# Review of nanobody edits against a DUF5615 domain-containing protein

The target is a DUF5615 domain-containing protein from unclassified Chloroflexota.

Target sequence, possibly a single domain: MKLVLDEHYSYRIAEQLRGRGYDVVAVVEQSKRRELRDDVLFEWAQREGRVLLTENVKDFMPLHHVRVARSEQHCGLLLTSSSRFPRSRSGIGKLADAIAAFLEAHAYDDSVKGGVVWL

Starting nanobody, numbered sequentially along the chain: EVQLVESGGGQVETGGSLRLSCQASGSIFSIINMAWFRQRPGKEREFVATIMVIDGETTYGSSVKGRFTISRDNAKSTVYLQMNSLKPEDTAVYYCYADMFGGTSWGQGTQVTVSS

Backbone model:
């Protein structure tokens, strides 16, 4: 499973997970700016074959549902919240560990493809 | 598995209102969100509204925003679509949908007809 973190997440989380052997990138590593519209980011994630991790339920659920309406696949949407996994420097380790555990549990599993899952 | 049953469709005049219901049964605690889609005559199926189970956050398609309201009764595992200020272009088959851990489910659909 390949993962991309939206622009609200530090590249350091992606670096730590890659150092542990996981295929994770942060949007901020792939774009020099945080100006990508959510639809452009979601489409980019599909072209890269990546599950998108975000806490922005309101903006990404409609994009998921557009594909559902058209019976179109996507790579998957992984939802989280800052109340459970803070984006702060002190919370980065907990978030990285949760992502690693998720990736381990779904290493050989297609259940995320085309769907929505909570971290 | 989750089974979805829609009700409340029918015929109504332009400017009128209808309330659709969708009752979920089965593995209902696996539901992540419930949504409404519709298919207008000769058109592709389109998203109408969704509600997230965990926090109740709602999102609407642009053509219905401000006129339709999605809500959920957690105790009854039922989702509602309150449709106000109906227009002839709202005529469609309305489908209930659920995203679940490990799958998705669709209802059979209910017809809404808005007459001039």
């Amino acid at each position: 499973m390949k993962l991309v973190l939206d622009e609200h997440y530090s590249y350091r989380i992606a670096e730590q997970l890659r150092g542990r052997g996981y295929d994770v990138v942060a949007v901020v590593e792939q774009s020099k700016r945080r100006e990508l519209r959510d639809d452009v980011l979601f489409e980019w994630a599909q072209r890269e074959g990546r599950v998108l991790l975000t806490e922005n339920v309101k903006d990404f659920m409609p994009l998921h549902h557009v594909r559902v309406a058209r019976s179109e696949q996507h790579c998957g949407l992984l939802l989280t919240s800052s109340s459970r996994f803070p984006r702060s420097r002190s919370g980065i380790g907990k978030l990285a560990d949760a992502i690693a555990a998720f990736l381990e549990a779904h290493a050989y599993d297609d259940s995320v493809k085309g769907g929505v899952v909570w971290l | 598995e989750v089974q979805l049953v829609e009700s409340g469709g029918g015929q109504v005049e332009t400017g009128g209102s209808l309330r659709l219901s969708c009752q979920a049964s089965g593995s209902i605690f696996s539901i992540i969100n419930m949504a409404w889609f519709r298919q207008r005559p000769g058109k592709e199926r389109e998203f109408v509204a969704t509600i997230m189970v965990i926090d109740g956050e709602t999102t609407y398609g642009s053509s219905v925003k401000g006129r339709f309201t999605i809500s959920r009764d957690n105790a009854k595992s039922t989702v509602y679509l309150q449709m106000n200020s109906l227009k002839p272009e709202d005529t469609a088959v309305y489908y209930c949908y659920a995203d679940m851990f490990g799958g998705t489910s669709w209802g059979q659909g209910t017809q809404v007809t808005v007459s001039s």

Every structure and binding outcome here is computed, and none is measured.

Step 1. The edit p.Asn33Tyr replaces a binder CDR1 residue that contacts target Met61 and hydrogen-bonds to target His65. The variant is expected to be a weaker binder, so the start remains the working design. No reliable pose emerges; tyrosine may be too long to reproduce asparagine's bond.

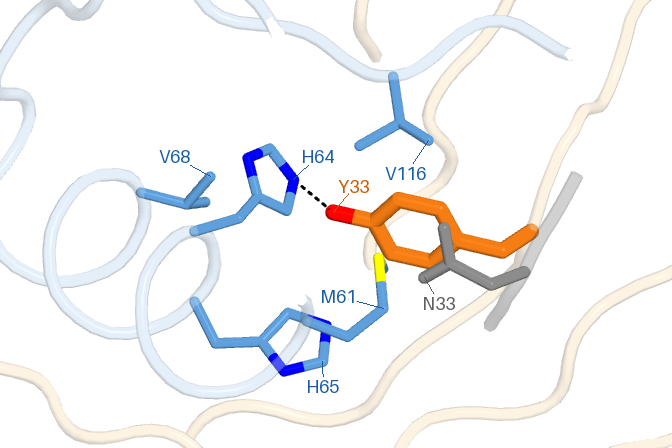
Binder p.Asn33Tyr, old side chain gray and new orange, with target Met61, His64, His65, Val68 and Val116 in blue. The close-ups each come from a single predicted structure, whose polar contacts are dashed; a bond that most other predictions lack is treated as absent in the text.

Step 2. Binder Tyr97, in CDR3, rests against target Val68 and receives p.Tyr97Leu. Predicted affinity is much lower, and the edit is dropped. The model cannot place the binder confidently, suggesting that a smaller greasy side chain cannot replace the ring.

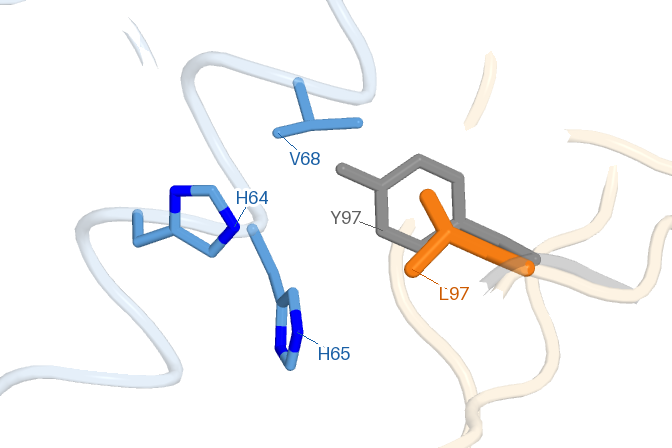
Binder p.Tyr97Leu with target His64, His65 and Val68.

Step 3. Here p.Ile54Val shortens a binder CDR2 contact with target Trp118, while p.Asp99Thr replaces a CDR3 residue that touches and hydrogen-bonds to target His64. The calculation strongly disfavors the pair, and neither is kept. The pose is uncertain. Losing a carboxylate beside histidine is a plausible cause, but this step cannot separate the edits.

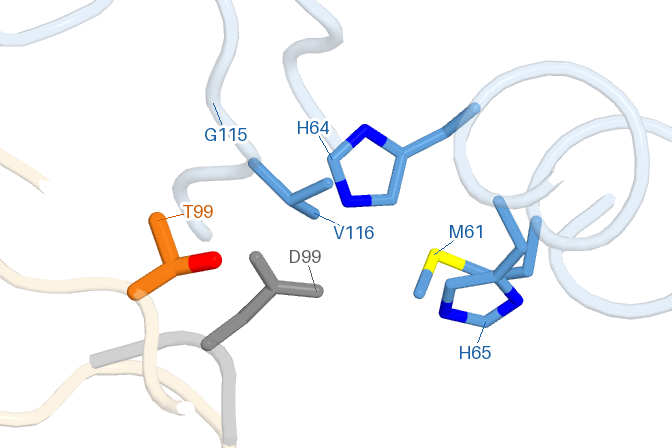
Binder p.Asp99Thr with target Met61, His64, His65, Gly115 and Val116.

Step 4. Binder Thr50, in CDR2, lies against target His65 and is enlarged by p.Thr50Phe. Predicted affinity is about unchanged, and threonine stays. The ring retains His65 and reaches target Val57 and Met61, so there seems to be room here but no reward for filling it.

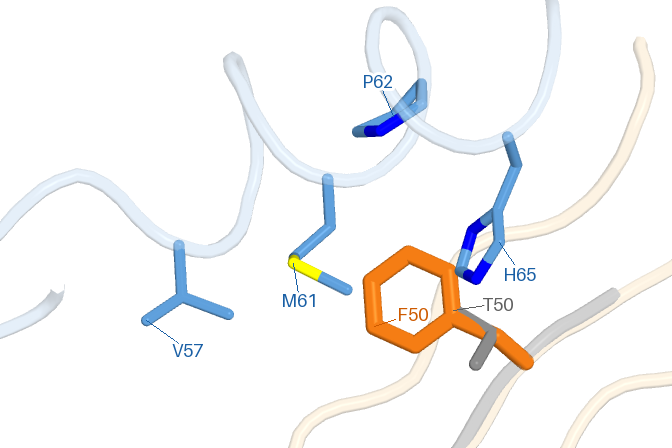
Binder p.Thr50Phe with target Val57, Met61, Pro62 and His65.

Step 5. With p.Tyr97Glu, an acid replaces the binder ring beside target Val68. This variant is far inferior by the score and is discarded. It has no dependable pose, probably because glutamate supplies little nonpolar surface and is costly to bury.

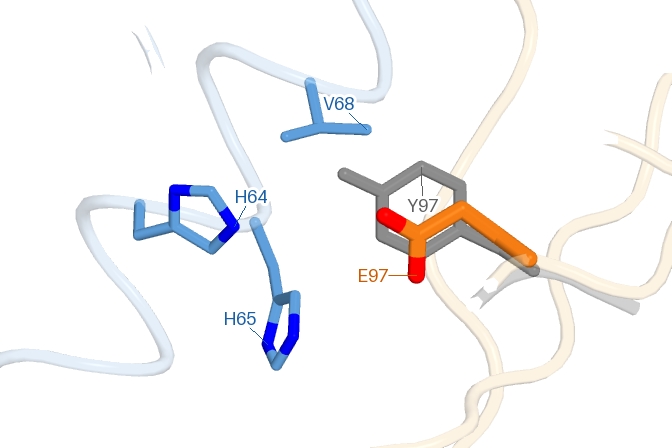
Binder p.Tyr97Glu with target His64, His65 and Val68.

Step 6. The edit p.Phe101Gln changes a binder CDR3 residue that leans on target Val117. The result is expected to be a much stronger binder and becomes the working design. Glutamine keeps that contact, and binder framework Arg45 gains a hydrogen bond to the target Val68 backbone. A slimmer, polar side chain may let the binder seat better.

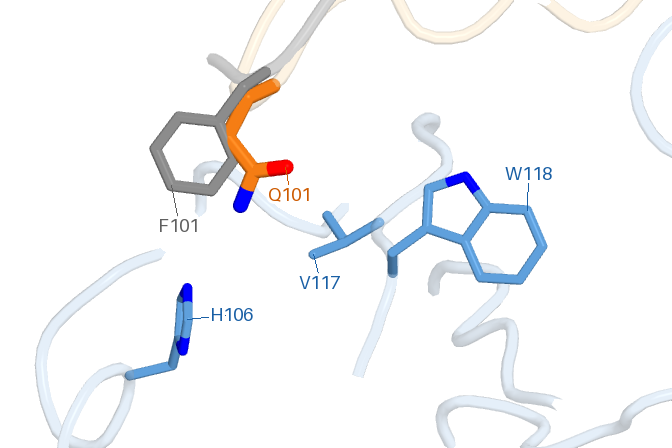
Binder p.Phe101Gln with target His106, Val117 and Trp118.

Step 7. Binder Tyr97, still against target Val68, receives p.Tyr97Asp. Predicted affinity is far lower than the working design's, so tyrosine stays. Aspartate only grazes Val68, and binder Arg45 loses its bond to that residue's backbone. The ring may help position its neighbors.

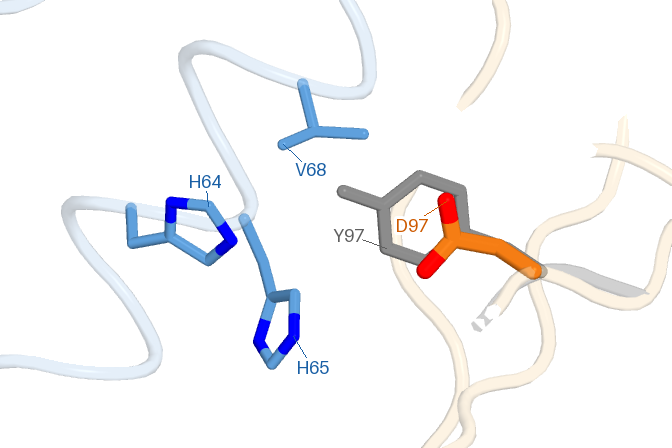
Binder p.Tyr97Asp with target His64, His65 and Val68.

Step 8. The edits are p.Ala35Gly, at a binder CDR1 residue skimming target His65, and p.Asp99Lys, at the residue bonded to target His64 and touching Val116. Together they are heavily disfavored by the calculation and are dropped. No trustworthy pose results. Either charge reversal or glycine's flexibility could be responsible.

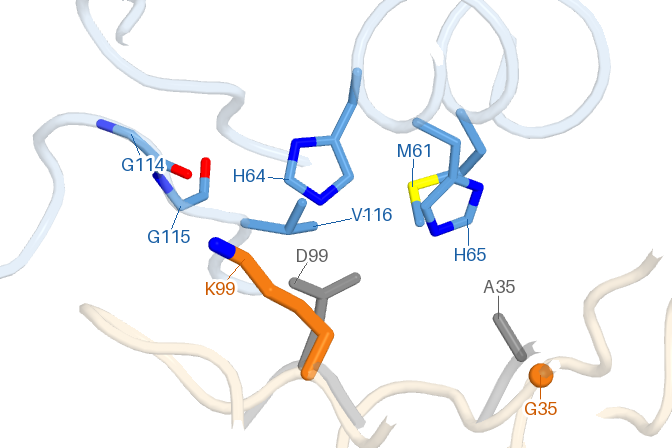
Binder p.Asp99Lys and p.Ala35Gly, laid onto the earlier design's pose, with target Met61, His64, His65, Gly114, Gly115 and Val116.

Step 9. Binder Asn33, hydrogen-bonded to target His65, receives p.Asn33Leu. A much weaker binder is expected, and asparagine stays. The binder's placement is unresolved. Leucine is similar in size but has no polar group, so this and the tyrosine result suggest a need for a short hydrogen-bonding side chain.

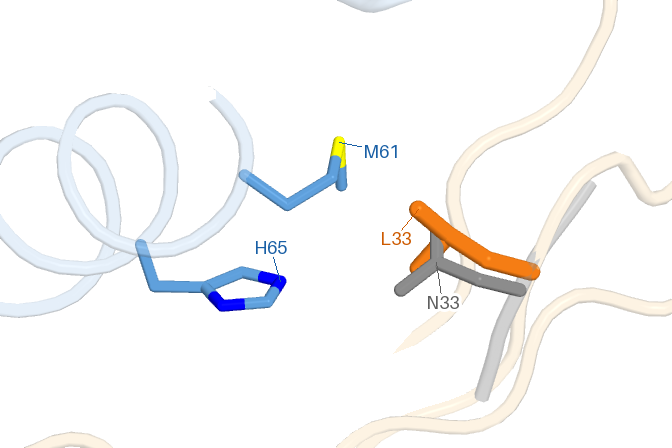
Binder p.Asn33Leu with target Met61 and His65.

Step 10. Here p.Met52Phe alters a binder CDR2 residue touching target Val57, Met61 and Trp118, and p.Tyr97Met alters the Val68 contact. The pair is inferior by the score and is not kept. Phe52 loses Trp118, and Met97 only brushes target His65 and Val68. A new backbone hydrogen bond between binder Gly102 and target Val116 apparently cannot offset the poorer packing, for which either edit may be responsible.

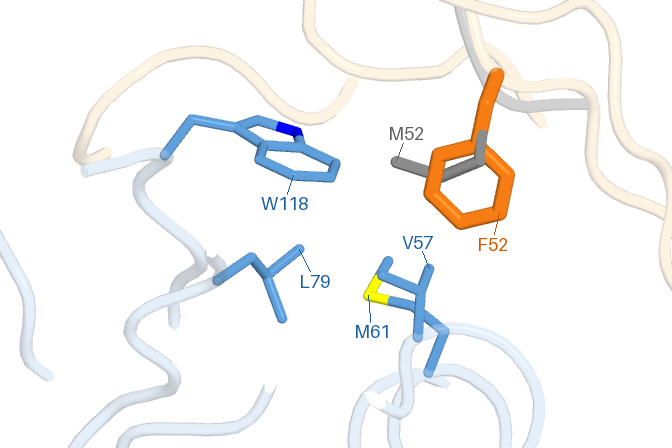
Binder p.Met52Phe with target Val57, Met61, Leu79 and Trp118.

Step 11. The edit p.Ile32Leu reshapes a binder CDR1 contact with target Val116 and Trp118, while p.Asp99Ser replaces the partner of His64 and Val116. Predicted affinity is sharply lower, and both are dropped. No pose is convincing. Loss of the aspartate is again a suspect, although leucine's different branching may contribute.

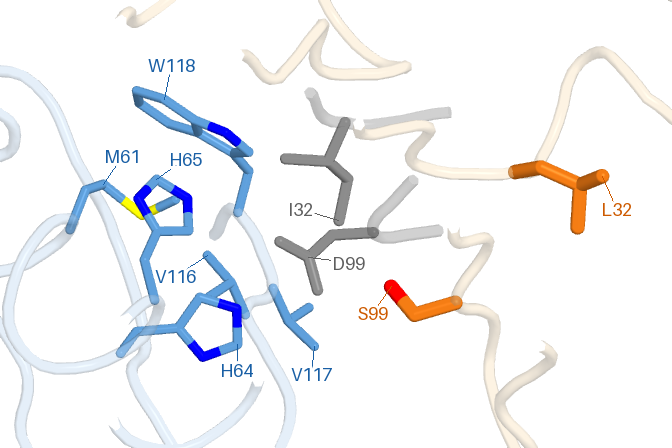
Binder p.Asp99Ser and p.Ile32Leu with target Met61, His64, His65, Val116, Val117 and Trp118.

Step 12. Binder Met100, in CDR3, makes only glancing contact with target Val116 and receives p.Met100Leu. The calculation favors the edit, which joins the working design. Leucine's contact is equally faint, so the contacts do not explain the gain.

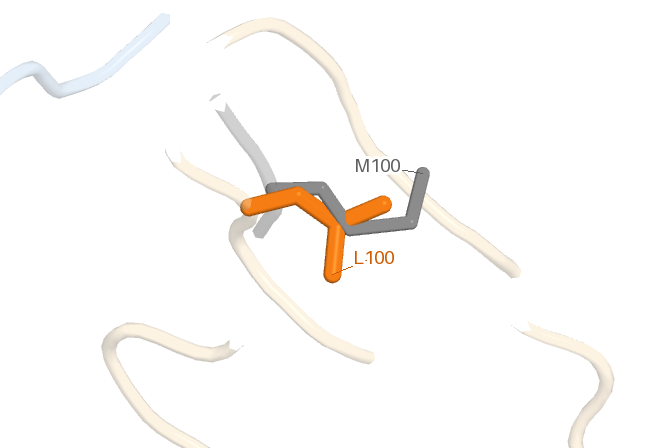
Binder p.Met100Leu, with no target residue close enough to draw.

Step 13. The edits p.Thr50Val and p.Tyr97Arg change the binder residues against target His65 and Val68, respectively. The variant is expected to be a far weaker binder and is set aside. It lacks a reliable pose. Earlier results make losing Tyr97 the likelier cause, though neither edit is tested alone.

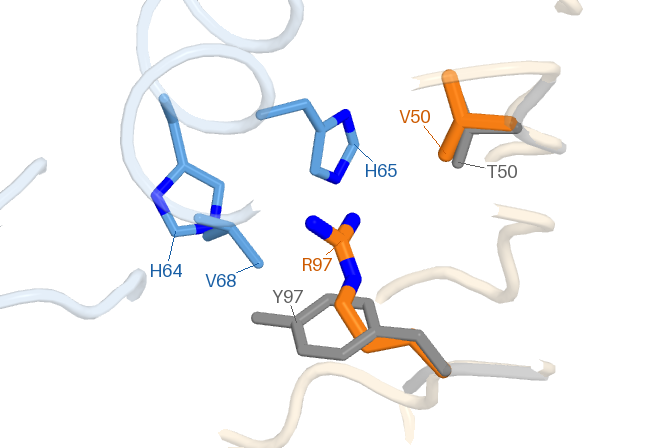
Binder p.Tyr97Arg and p.Thr50Val, laid onto the earlier design's pose, with target His64, His65 and Val68.

Step 14. With p.Ile32Lys, a charge replaces the binder residue nestled against target Val116 and Trp118. By the score this is greatly inferior, so isoleucine stays. Lysine scarcely reaches Val116, binder Asn33 and Asp99 lose hydrogen bonds to target His65, and binder Gln101 leaves target Val117. Ile32 seems to be a hydrophobic anchor for the surrounding interface.

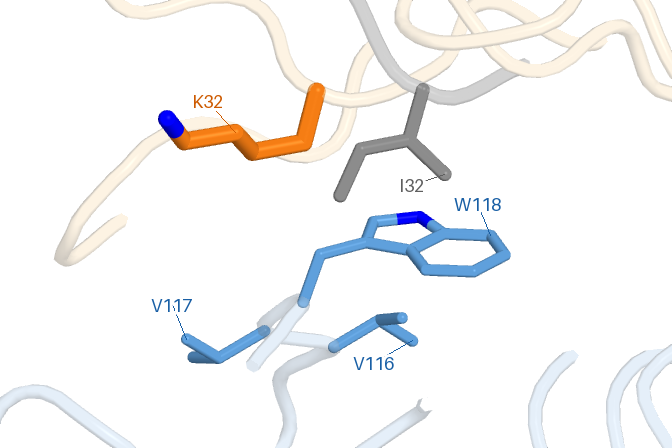
Binder p.Ile32Lys with target Val116, Val117 and Trp118.

Step 15. The edits p.Glu57Thr, in CDR2, and p.Leu100Lys replace binder residues lightly touching target Lys58 and Val116, respectively. Predicted affinity is lower, and neither is retained. Neither new residue holds a contact; binder Thr59 gains target Pro62, while binder Gln101 loses Trp118. Weaker attraction to Lys58 or a disturbed CDR3 could account for the result.

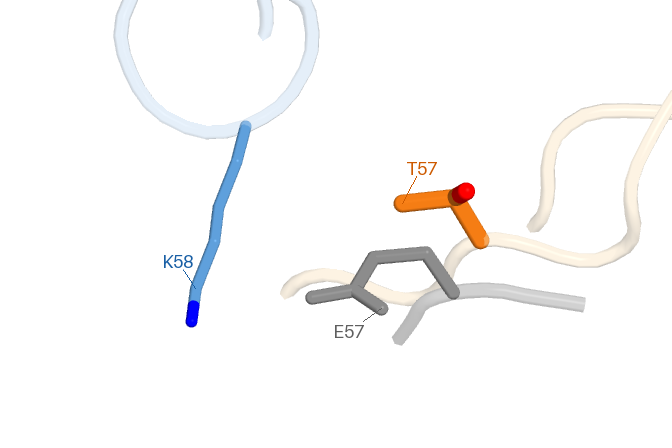
Binder p.Glu57Thr with target Lys58.

Step 16. Binder Val53, in CDR2, has no lasting target contact and receives p.Val53Ile. The calculation shows no real preference, so valine stays. Isoleucine also makes no lasting contact, consistent with a conservative change outside the interface.

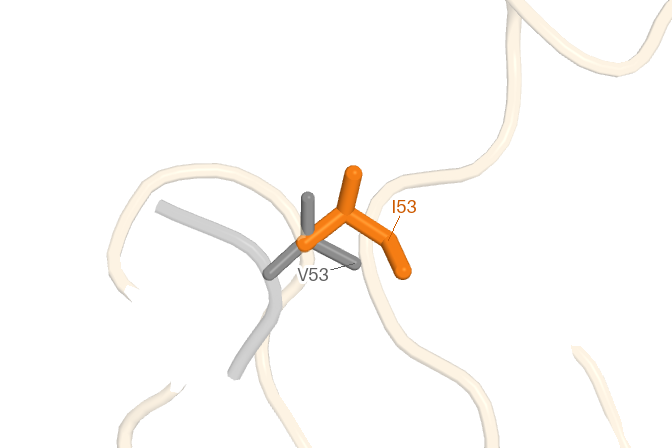
Binder p.Val53Ile, with no target residue close enough to draw.

Step 17. The edits p.Met34Val, in CDR1, and p.Thr104Ser, in CDR3, affect binder residues without persistent target contacts. The pair is superior by the score and enters the working design. Neither new residue engages the target, so the contacts offer no explanation, and neither edit can be credited alone.

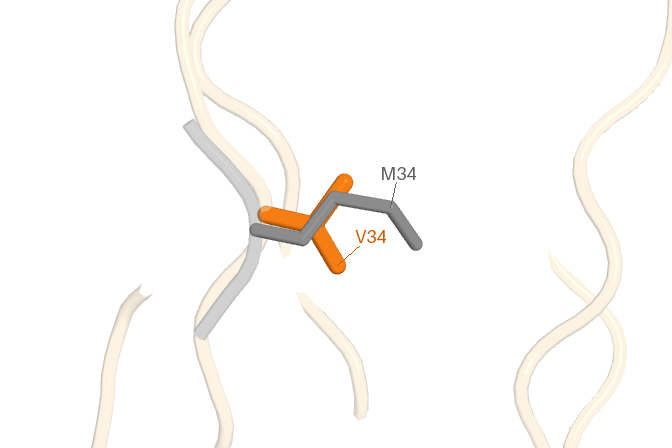
Binder p.Met34Val, with no target residue close enough to draw.

Step 18. The edit p.Ile54Val, now alone, trims the binder's contact with target Trp118. Predicted affinity is essentially level, and isoleucine stays. Valine hardly touches Trp118, so close packing here appears dispensable. This points to p.Asp99Thr as the cause in step 3, although the background has since changed.

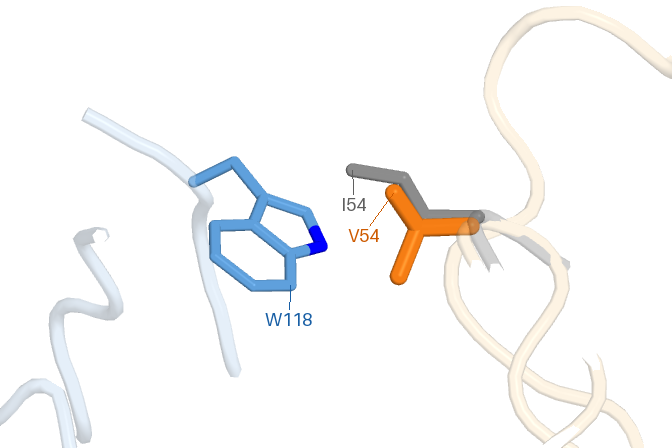
Binder p.Ile54Val with target Trp118.

The best design is that of step 17, carrying p.Met34Val, p.Met100Leu, p.Phe101Gln and p.Thr104Ser. It has a confidently modelled interface and is expected to be a much stronger binder than the start.

Final sequence: EVQLVESGGGQVETGGSLRLSCQASGSIFSIINVAWFRQRPGKEREFVATIMVIDGETTYGSSVKGRFTISRDNAKSTVYLQMNSLKPEDTAVYYCYADLQGGSSWGQGTQVTVSS

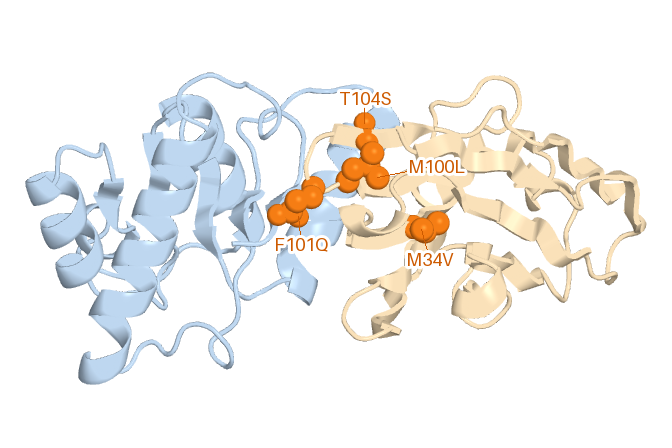
The final complex, with the target pale blue, the binder pale orange and side chains differing from the start as orange spheres.

On the target's helical surface, the predictions favor short polar partners for the histidines: binder Asn33 bonds to His65, and Asp99 to His64 and His65. Target Val68 suits an aromatic partner, binder Tyr97. The unedited framework surrounds this patch, with Phe37, Phe47 and Trp106 providing packing and Arg45 bonding to target Ser71 and the Val68 and Ala69 backbone. Binder Met52 covers target Val57 and Met61.

Along the target strand from Val116 to Trp118, the predictions favor hydrophobic Ile32 and polar Gln101, which in the final model touches Val117 and Trp118 and hydrogen-bonds to the Trp118 backbone. They also favor Leu100 and the Val34 and Ser104 pair, for unclear reasons, and are indifferent to Phe50, Ile53 and Val54 in the binder. They argue against lysine at binder position 32, bulky or nonpolar residues at 33, and giving up the ring at 97. Asp99 also appears worth keeping, although it is only ever replaced alongside another edit.